Q: What is the target?

A: It is an HMA (heavy-metal-associated) domain-containing protein from Alphaproteobacteria, and the sequence may be just one domain of it.

Q: Here is the target sequence: MSTVFDVEKMSCQNCVKHVTKAVQGVEPGAQVQVELSTGKVTVTPSPADPGAVAKAIQDAGYPAQVAG

And here is the starting design, a 78-residue minibinder: SDELRRIAARIIQEVRDFKANLKDYDPERAKRILRAFAEDGRENLREELERAAAGKGMGEEIERLLRDFEREAERIIN

A model of the two together, with the target as the first chain:
Amino acid sequence: MSTVFDVEKMSCQNCVKHVTKAVQGVEPGAQVQVELSTGKVTVTPSPADPGAVAKAIQDAGYPAQVAG
Amino acid sequence: SDELRRIAARIIQEVRDFKANLKDYDPERAKRILRAFAEDGRENLREELERAAAGKGMGEEIERLLRDFEREAERIIN
């Protein structure tokens, strides 16, 4: 299963890498898919603590929340 | 080479653009975040420059562009 995050202000490929590193700092080895056009970040498998992942993205400089 | 210089220019511009995203953060927190973003940008720059150079013996140009990136990023951060 996967968890989706709504992430704002991602505008470039460095942003993708920056967000990806933030997620993988919490969930090492997670697959991270970023869709810049929609701001959706999909983490596979679903993290044990989605709130911690959202906070890590926020701490990297991007407003973020668990989607839905 | 023009390709390597264009890569470096693009990545430093991403740092400038990202700074604008941090205008609502506490200034000291914004600097820490921007510094982390610039470090990621430096890693990306090295990777892209090495890929673009593809073994053409351009190591000195790559290192010069990395130093120029570091200098400009410090100006943006501070």

Where is the site?

A: It takes in the target's helical residues Q13, N14, C15, K17, H18, K21, Q58, D59 and A60, and its loop residues K9, C12, G61 and Y62. All the structures and binding outcomes discussed here come from a model, not from measurement. Each design is built on the best so far, the incumbent, and compared with it.

Q: What does I33L+A36N+F37N do to the binder?

A: All three positions lie in helix 2. I33 rests on target G61, A36 grazes target H18, and F37 lies against target N14, C15 and H18, with a backbone hydrogen bond to N14. Predicted affinity decreases, and the model cannot place the binder reliably. Losing the aromatic ring is a plausible cause, though the mutations are not separated.

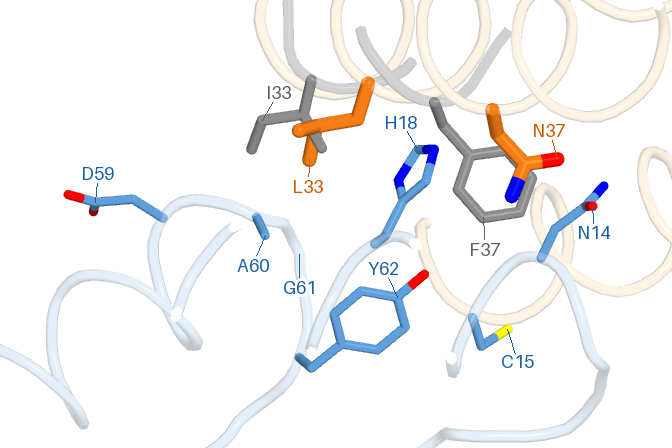
F37N and I33L, with old side chains gray, new ones orange, and target residues including N14, C15, H18 and G61 blue. Each close-up shows one of several predicted models, with close polar atoms joined by dashes; the text goes by what most predictions agree on, which may be fewer bonds.

Q: What about N21R?

A: N21, in helix 1, touches target K9 and hydrogen-bonds to its backbone. The modelled interaction gets weaker. No dependable arrangement emerges, but a long, positive arginine may sit poorly beside a lysine.

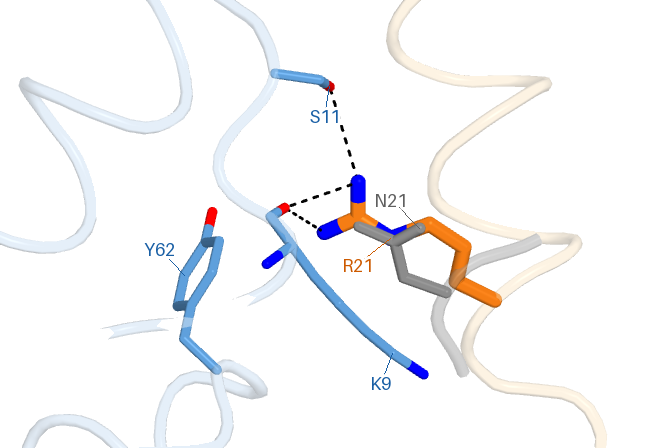
N21R with target K9, S11 and Y62.

Q: And D40Y?

A: D40, in helix 2, forms a hydrogen bond with target H18 and a salt bridge with target K21. Predicted binding is essentially unchanged, so the incumbent stays. Tyrosine leans on both residues, binder F18 gains contact with target H18, and binder E43 loses its salt bridge to target K21. Added packing may offset the lost polar bonds.

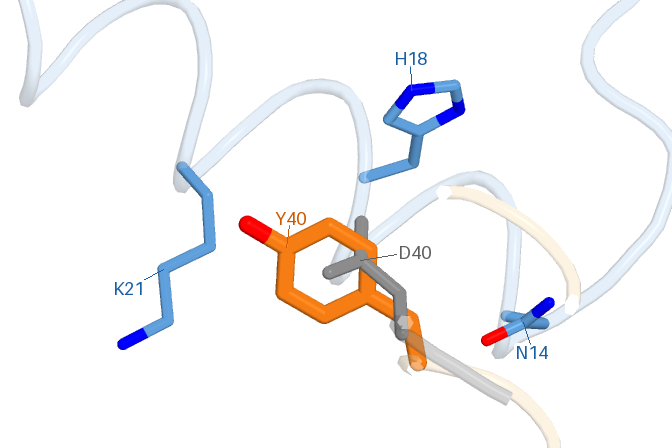
D40Y with target N14, H18 and K21.

Q: How does F18I+Y25F+F37E fare?

A: F18 in helix 1 meets target Y62, Y25 in a loop covers target G61, and F37 sits on target N14, C15 and H18. This design is less likely to bind, by the model, and its placement is uncertain. Putting a charge where a ring was packed could be costly, although the other mutations may contribute.

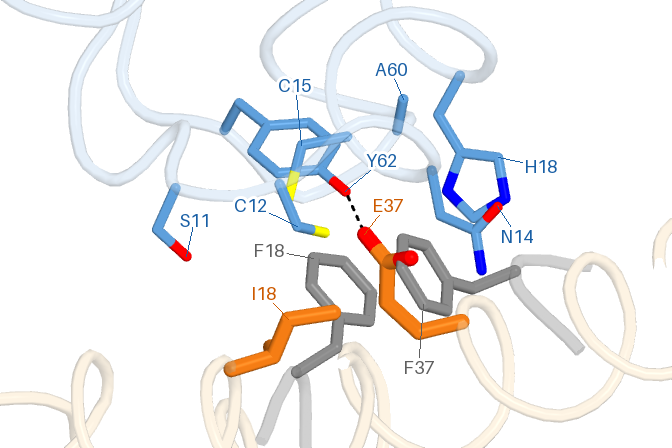
F37E and F18I with target N14, C15, H18 and Y62.

Q: What happens with E14D?

A: E14, in helix 1, touches target C12. Predicted affinity stays about level, and the mutation is not kept. The shorter aspartate still reaches that cysteine, which suggests either acid fits.

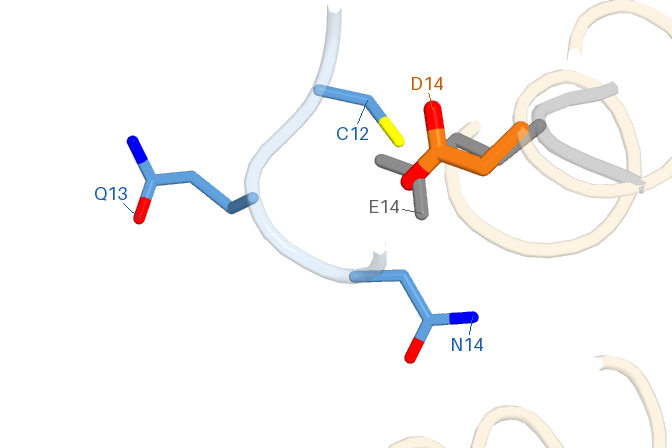
E14D with target C12, Q13 and N14.

Q: And E14K+F18L+E43K?

A: E14 contacts target C12, F18 contacts target Y62, and E43 in helix 2 pairs with target K21. Predicted binding is reduced, with no trustworthy complex to inspect. Two new lysines may be repelled by this lysine-bearing site, and leucine may not replace the ring's packing.

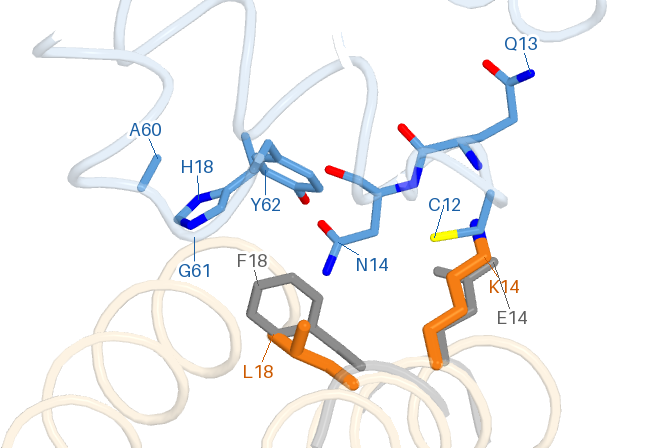
F18L and E14K, overlaid on the earlier design's pose, with target C12, N14, H18 and Y62.

Q: What comes of R29N+I33D?

A: In helix 2, R29 makes a salt bridge with target D59, and I33 rests on target G61. The design is predicted to bind more weakly, and the model settles on no clear orientation. Removing a charge pair and making a hydrophobic contact acidic could each hurt.

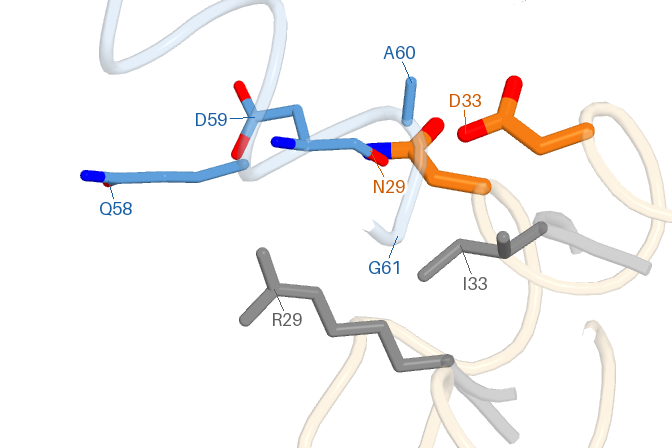
I33D and R29N with target Q58, D59, A60 and G61.

Q: What about N44L?

A: N44, in helix 2, hydrogen-bonds to target N14 and K17 and lies against the latter. Predicted affinity increases, making this the incumbent. Leucine nestles against target Q13 and N14, while binder E14 gains a hydrogen bond to the backbone of target N14. Even polar residues offer carbon surfaces, and covering these may be worth more than hydrogen bonds that water can also supply.

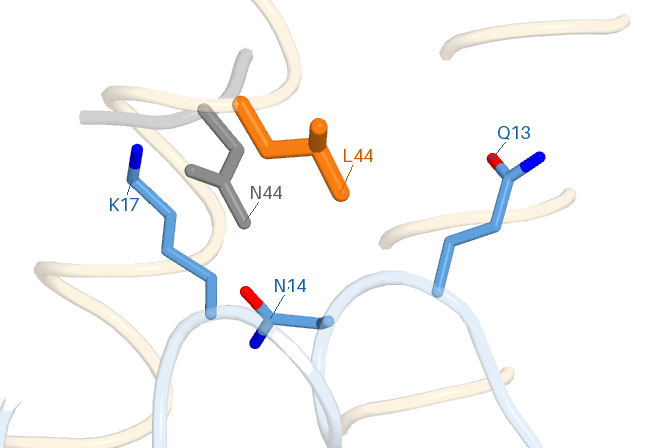
N44L with target Q13, N14 and K17.

Q: How does A36S+D40Q compare?

A: A36 only brushes target H18. D40 now touches target K17 as well as bonding to target H18 and K21. The modelled interaction gets weaker. Serine remains marginal, glutamine contacts all three residues without those bonds, and binder F18 picks up target H18, but binder E14 loses its new hydrogen bond. The lost bonds may add up, though D40Y suggests that the salt bridge alone is dispensable.

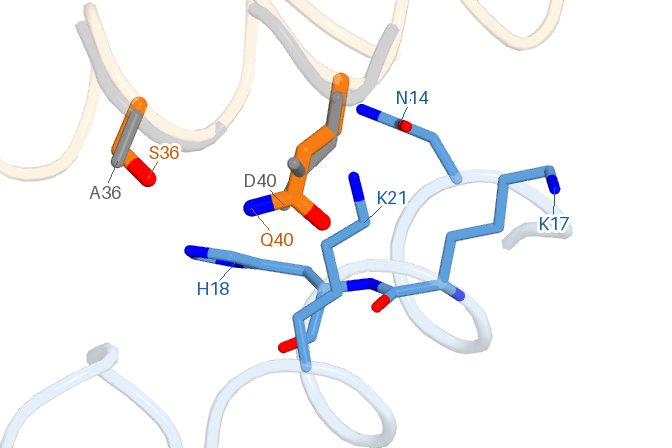
D40Q and A36S with target N14, K17, H18 and K21.

Q: And I12V+A36S+E48Q?

A: I12, in helix 1, has no lasting target contact. In helix 2, A36 skims target H18 and E48 skims target Q13. Predicted binding is improved, and all three mutations carry forward. Q48 hydrogen-bonds to target Q13, and binder F37 extends onto target C12, while V12 and S36 engage no more than before. Glutamine can donate a hydrogen bond as well as accept one, which may help, but its effect is not isolated.

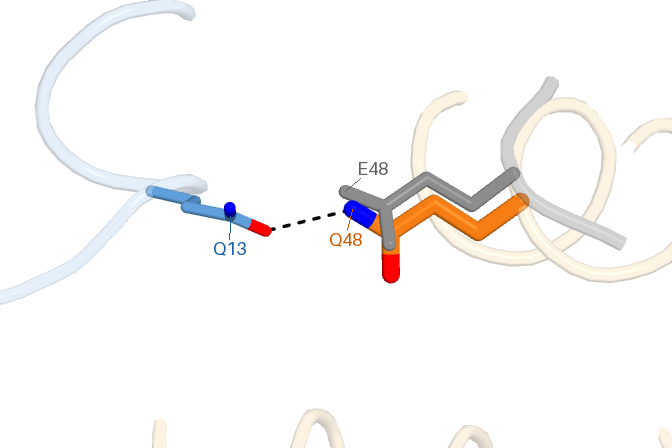
E48Q with target Q13.

Q: What does E60R do?

A: E60 sits in helix 3, away from the target. The design is about as likely to bind, by the model, so the incumbent stands. Arginine makes no steady contact either, which probably explains the tolerance. Binder I33 loses touch with target A60, and binder F37 with target C12, at no evident cost.

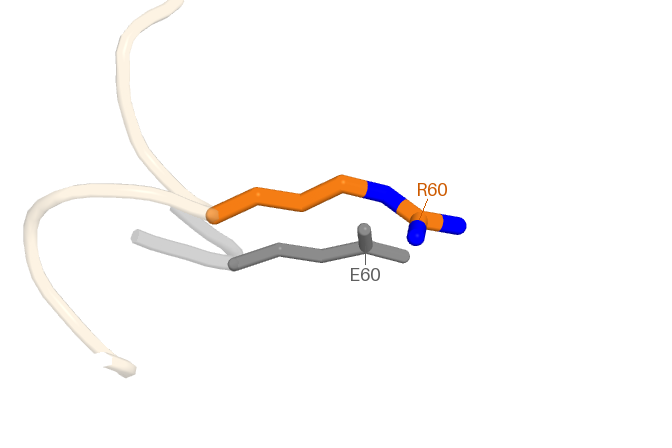
E60R, with no target residue near enough to draw.

Q: What about F18V+L22P+R29G?

A: F18 lies against target H18 and Y62, L22 in helix 1 just reaches target G61, and R29 pairs with target D59. Predicted affinity decreases sharply, and no reliable placement remains. Proline and glycine both tend to destabilize helices, and valine is much smaller than phenylalanine, so fold and interface may both suffer.

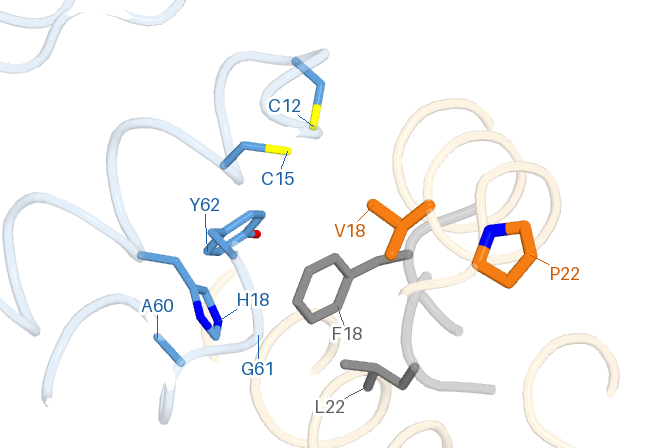
F18V and L22P with target H18, G61 and Y62.

Q: And N21T?

A: In the incumbent, N21 simply rests against target K9. The design is predicted to bind more tightly and becomes the incumbent. T21 makes a backbone hydrogen bond with that lysine, and binder I33 gains contact with target G61, though binder Y25 loses a hydrogen bond to the backbone of target Q58. Given the arginine result, a small neutral residue seems to suit this spot.

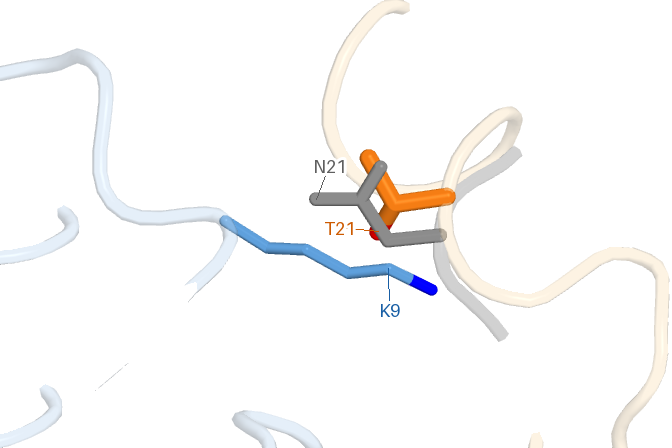
N21T with target K9.

Q: How does Y25A+D40T fare?

A: Y25 covers target G61, while D40 touches target K17 and H18 and forms a salt bridge with target K21. The modelled interaction gets stronger, and both mutations are kept. A25 has no persistent contact, and T40 fits against target N14, K17 and H18. Binder R29 trades its salt bridge with target D59 for a hydrogen bond to the backbone of target Q58, and binder E43 lets go of target K17. Threonine's compact fit may outweigh the lost charge pairs, but Y25A could share the credit.

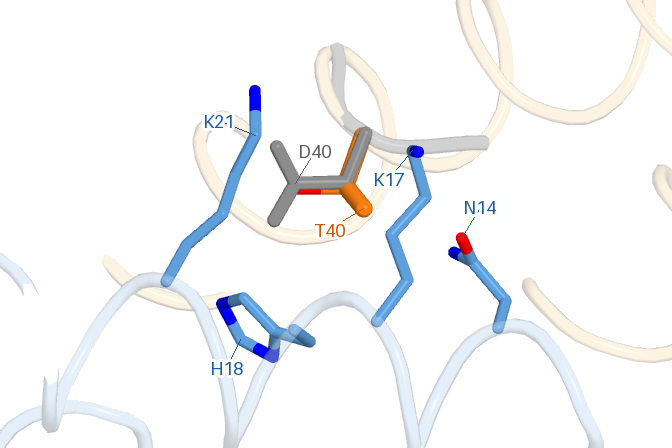
D40T with target N14, K17, H18 and K21.

Q: What happens with F37Y+E47D?

A: F37 spans target C12, N14, C15 and H18, and E47 in helix 2 forms a salt bridge with target K17. Predicted binding is greatly reduced. Tyrosine keeps most of the ring's contacts but loses target C12, and aspartate scarcely reaches the lysine. The added hydroxyl may fit badly, the acid may be too short, or both.

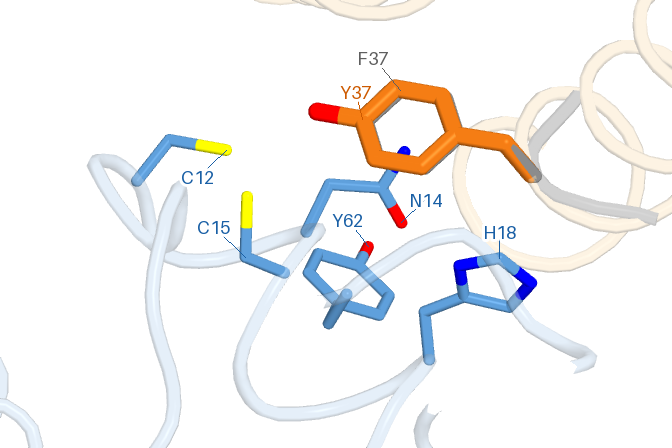
F37Y with target C12, N14, C15, H18 and Y62.

Q: And T40D+L44N?

A: This restores two starting residues. T40 contacts target N14, K17 and H18, and L44 contacts target Q13, N14 and K17. The design is far less likely to bind, by the model. D40 touches target H18 and regains its salt bridge to target K21, while N44 touches only target K17. Neither covers target Q13 or N14, suggesting that packing there matters more than the charge pair.

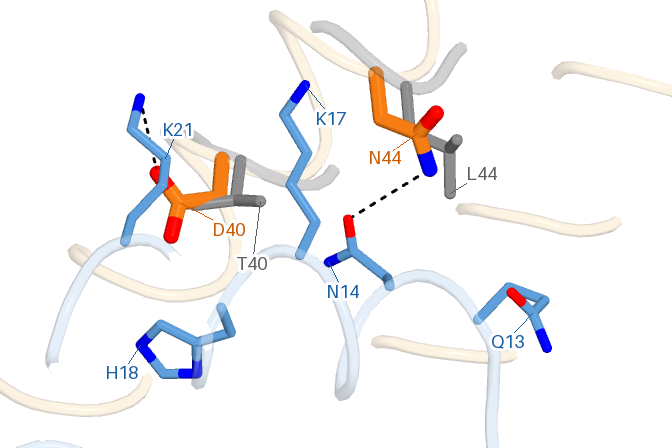
T40D and L44N with target Q13, N14, K17, H18 and K21.

Q: What comes of R29S+G41Y?

A: R29 bonds to the backbone of target Q58, and G41 in helix 2 makes a backbone hydrogen bond with target N14. The modelled interaction gets much weaker, leaving the binder's position unresolved. Glycine probably permits a close approach that tyrosine blocks, although losing the arginine may also count.

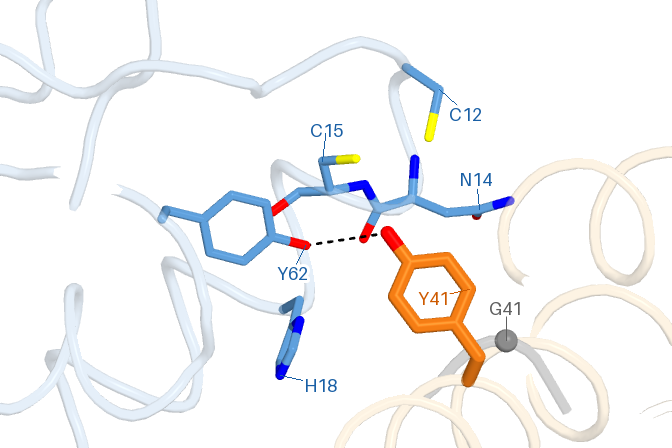
G41Y with target C12, N14, C15, H18 and Y62.

Q: What about I11Q?

A: I11, in helix 1, has no sustained contact with the target. Predicted affinity decreases. Glutamine only grazes target N14, so the contacts do not explain the result. Isoleucine may support the binder's own fold.

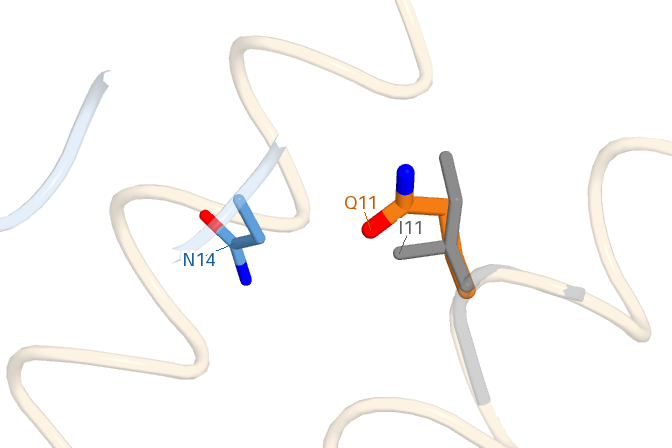
I11Q with target N14.

Q: Which design is best overall?

A: The one carrying I12V+N21T+Y25A+A36S+D40T+N44L+E48Q. It is predicted to bind far more tightly than the start, and its interface is modelled with confidence.

Its sequence is: SDELRRIAARIVQEVRDFKATLKDADPERAKRILRSFAETGRELLREQLERAAAGKGMGEEIERLLRDFEREAERIIN

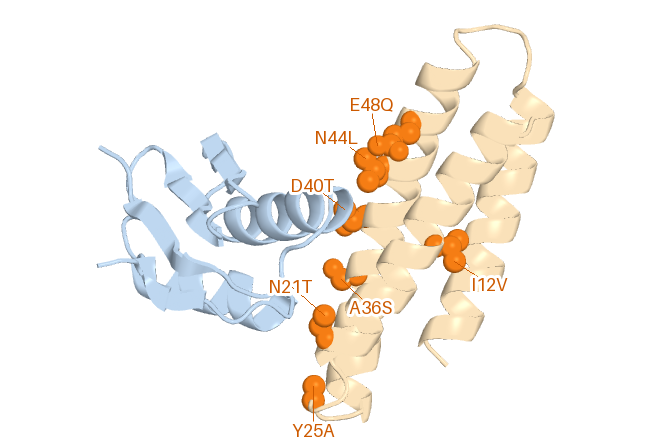
The whole final complex, with the target pale blue, the binder pale orange, and side chains that differ from the start as orange spheres.

Q: What does this target want from a binder?

A: The predictions favor close packing of binder helix 2 around target N14. That means phenylalanine at 37 across target C12, N14, C15 and H18, a compact threonine at 40, glycine at 41, and a hydrophobic leucine at 44. Beside these, they favor an aromatic F18 against target H18 and Y62, a nonpolar I33 over target A60 and G61, and a small, neutral T21 by target K9.

Polar binder residues complete the modelled interface. E14 and R29 hydrogen-bond to the backbones of target N14 and Q58 respectively, S36 hydrogen-bonds to target H18, and the acids E43 and E47 pair with target K21 and K17.

The predictions disfavor arginine at binder position 21 and glutamine at 11. They also weigh against polar replacements at 33 or 37, smaller residues at 18, bulk at 41, a shorter acid at 47, lysines at 14 and 43, and helix breakers at 22 and 29, though those lessons come from combined mutations. Among the gains in predicted binding, only L44 and T21 are each supported by a single mutation.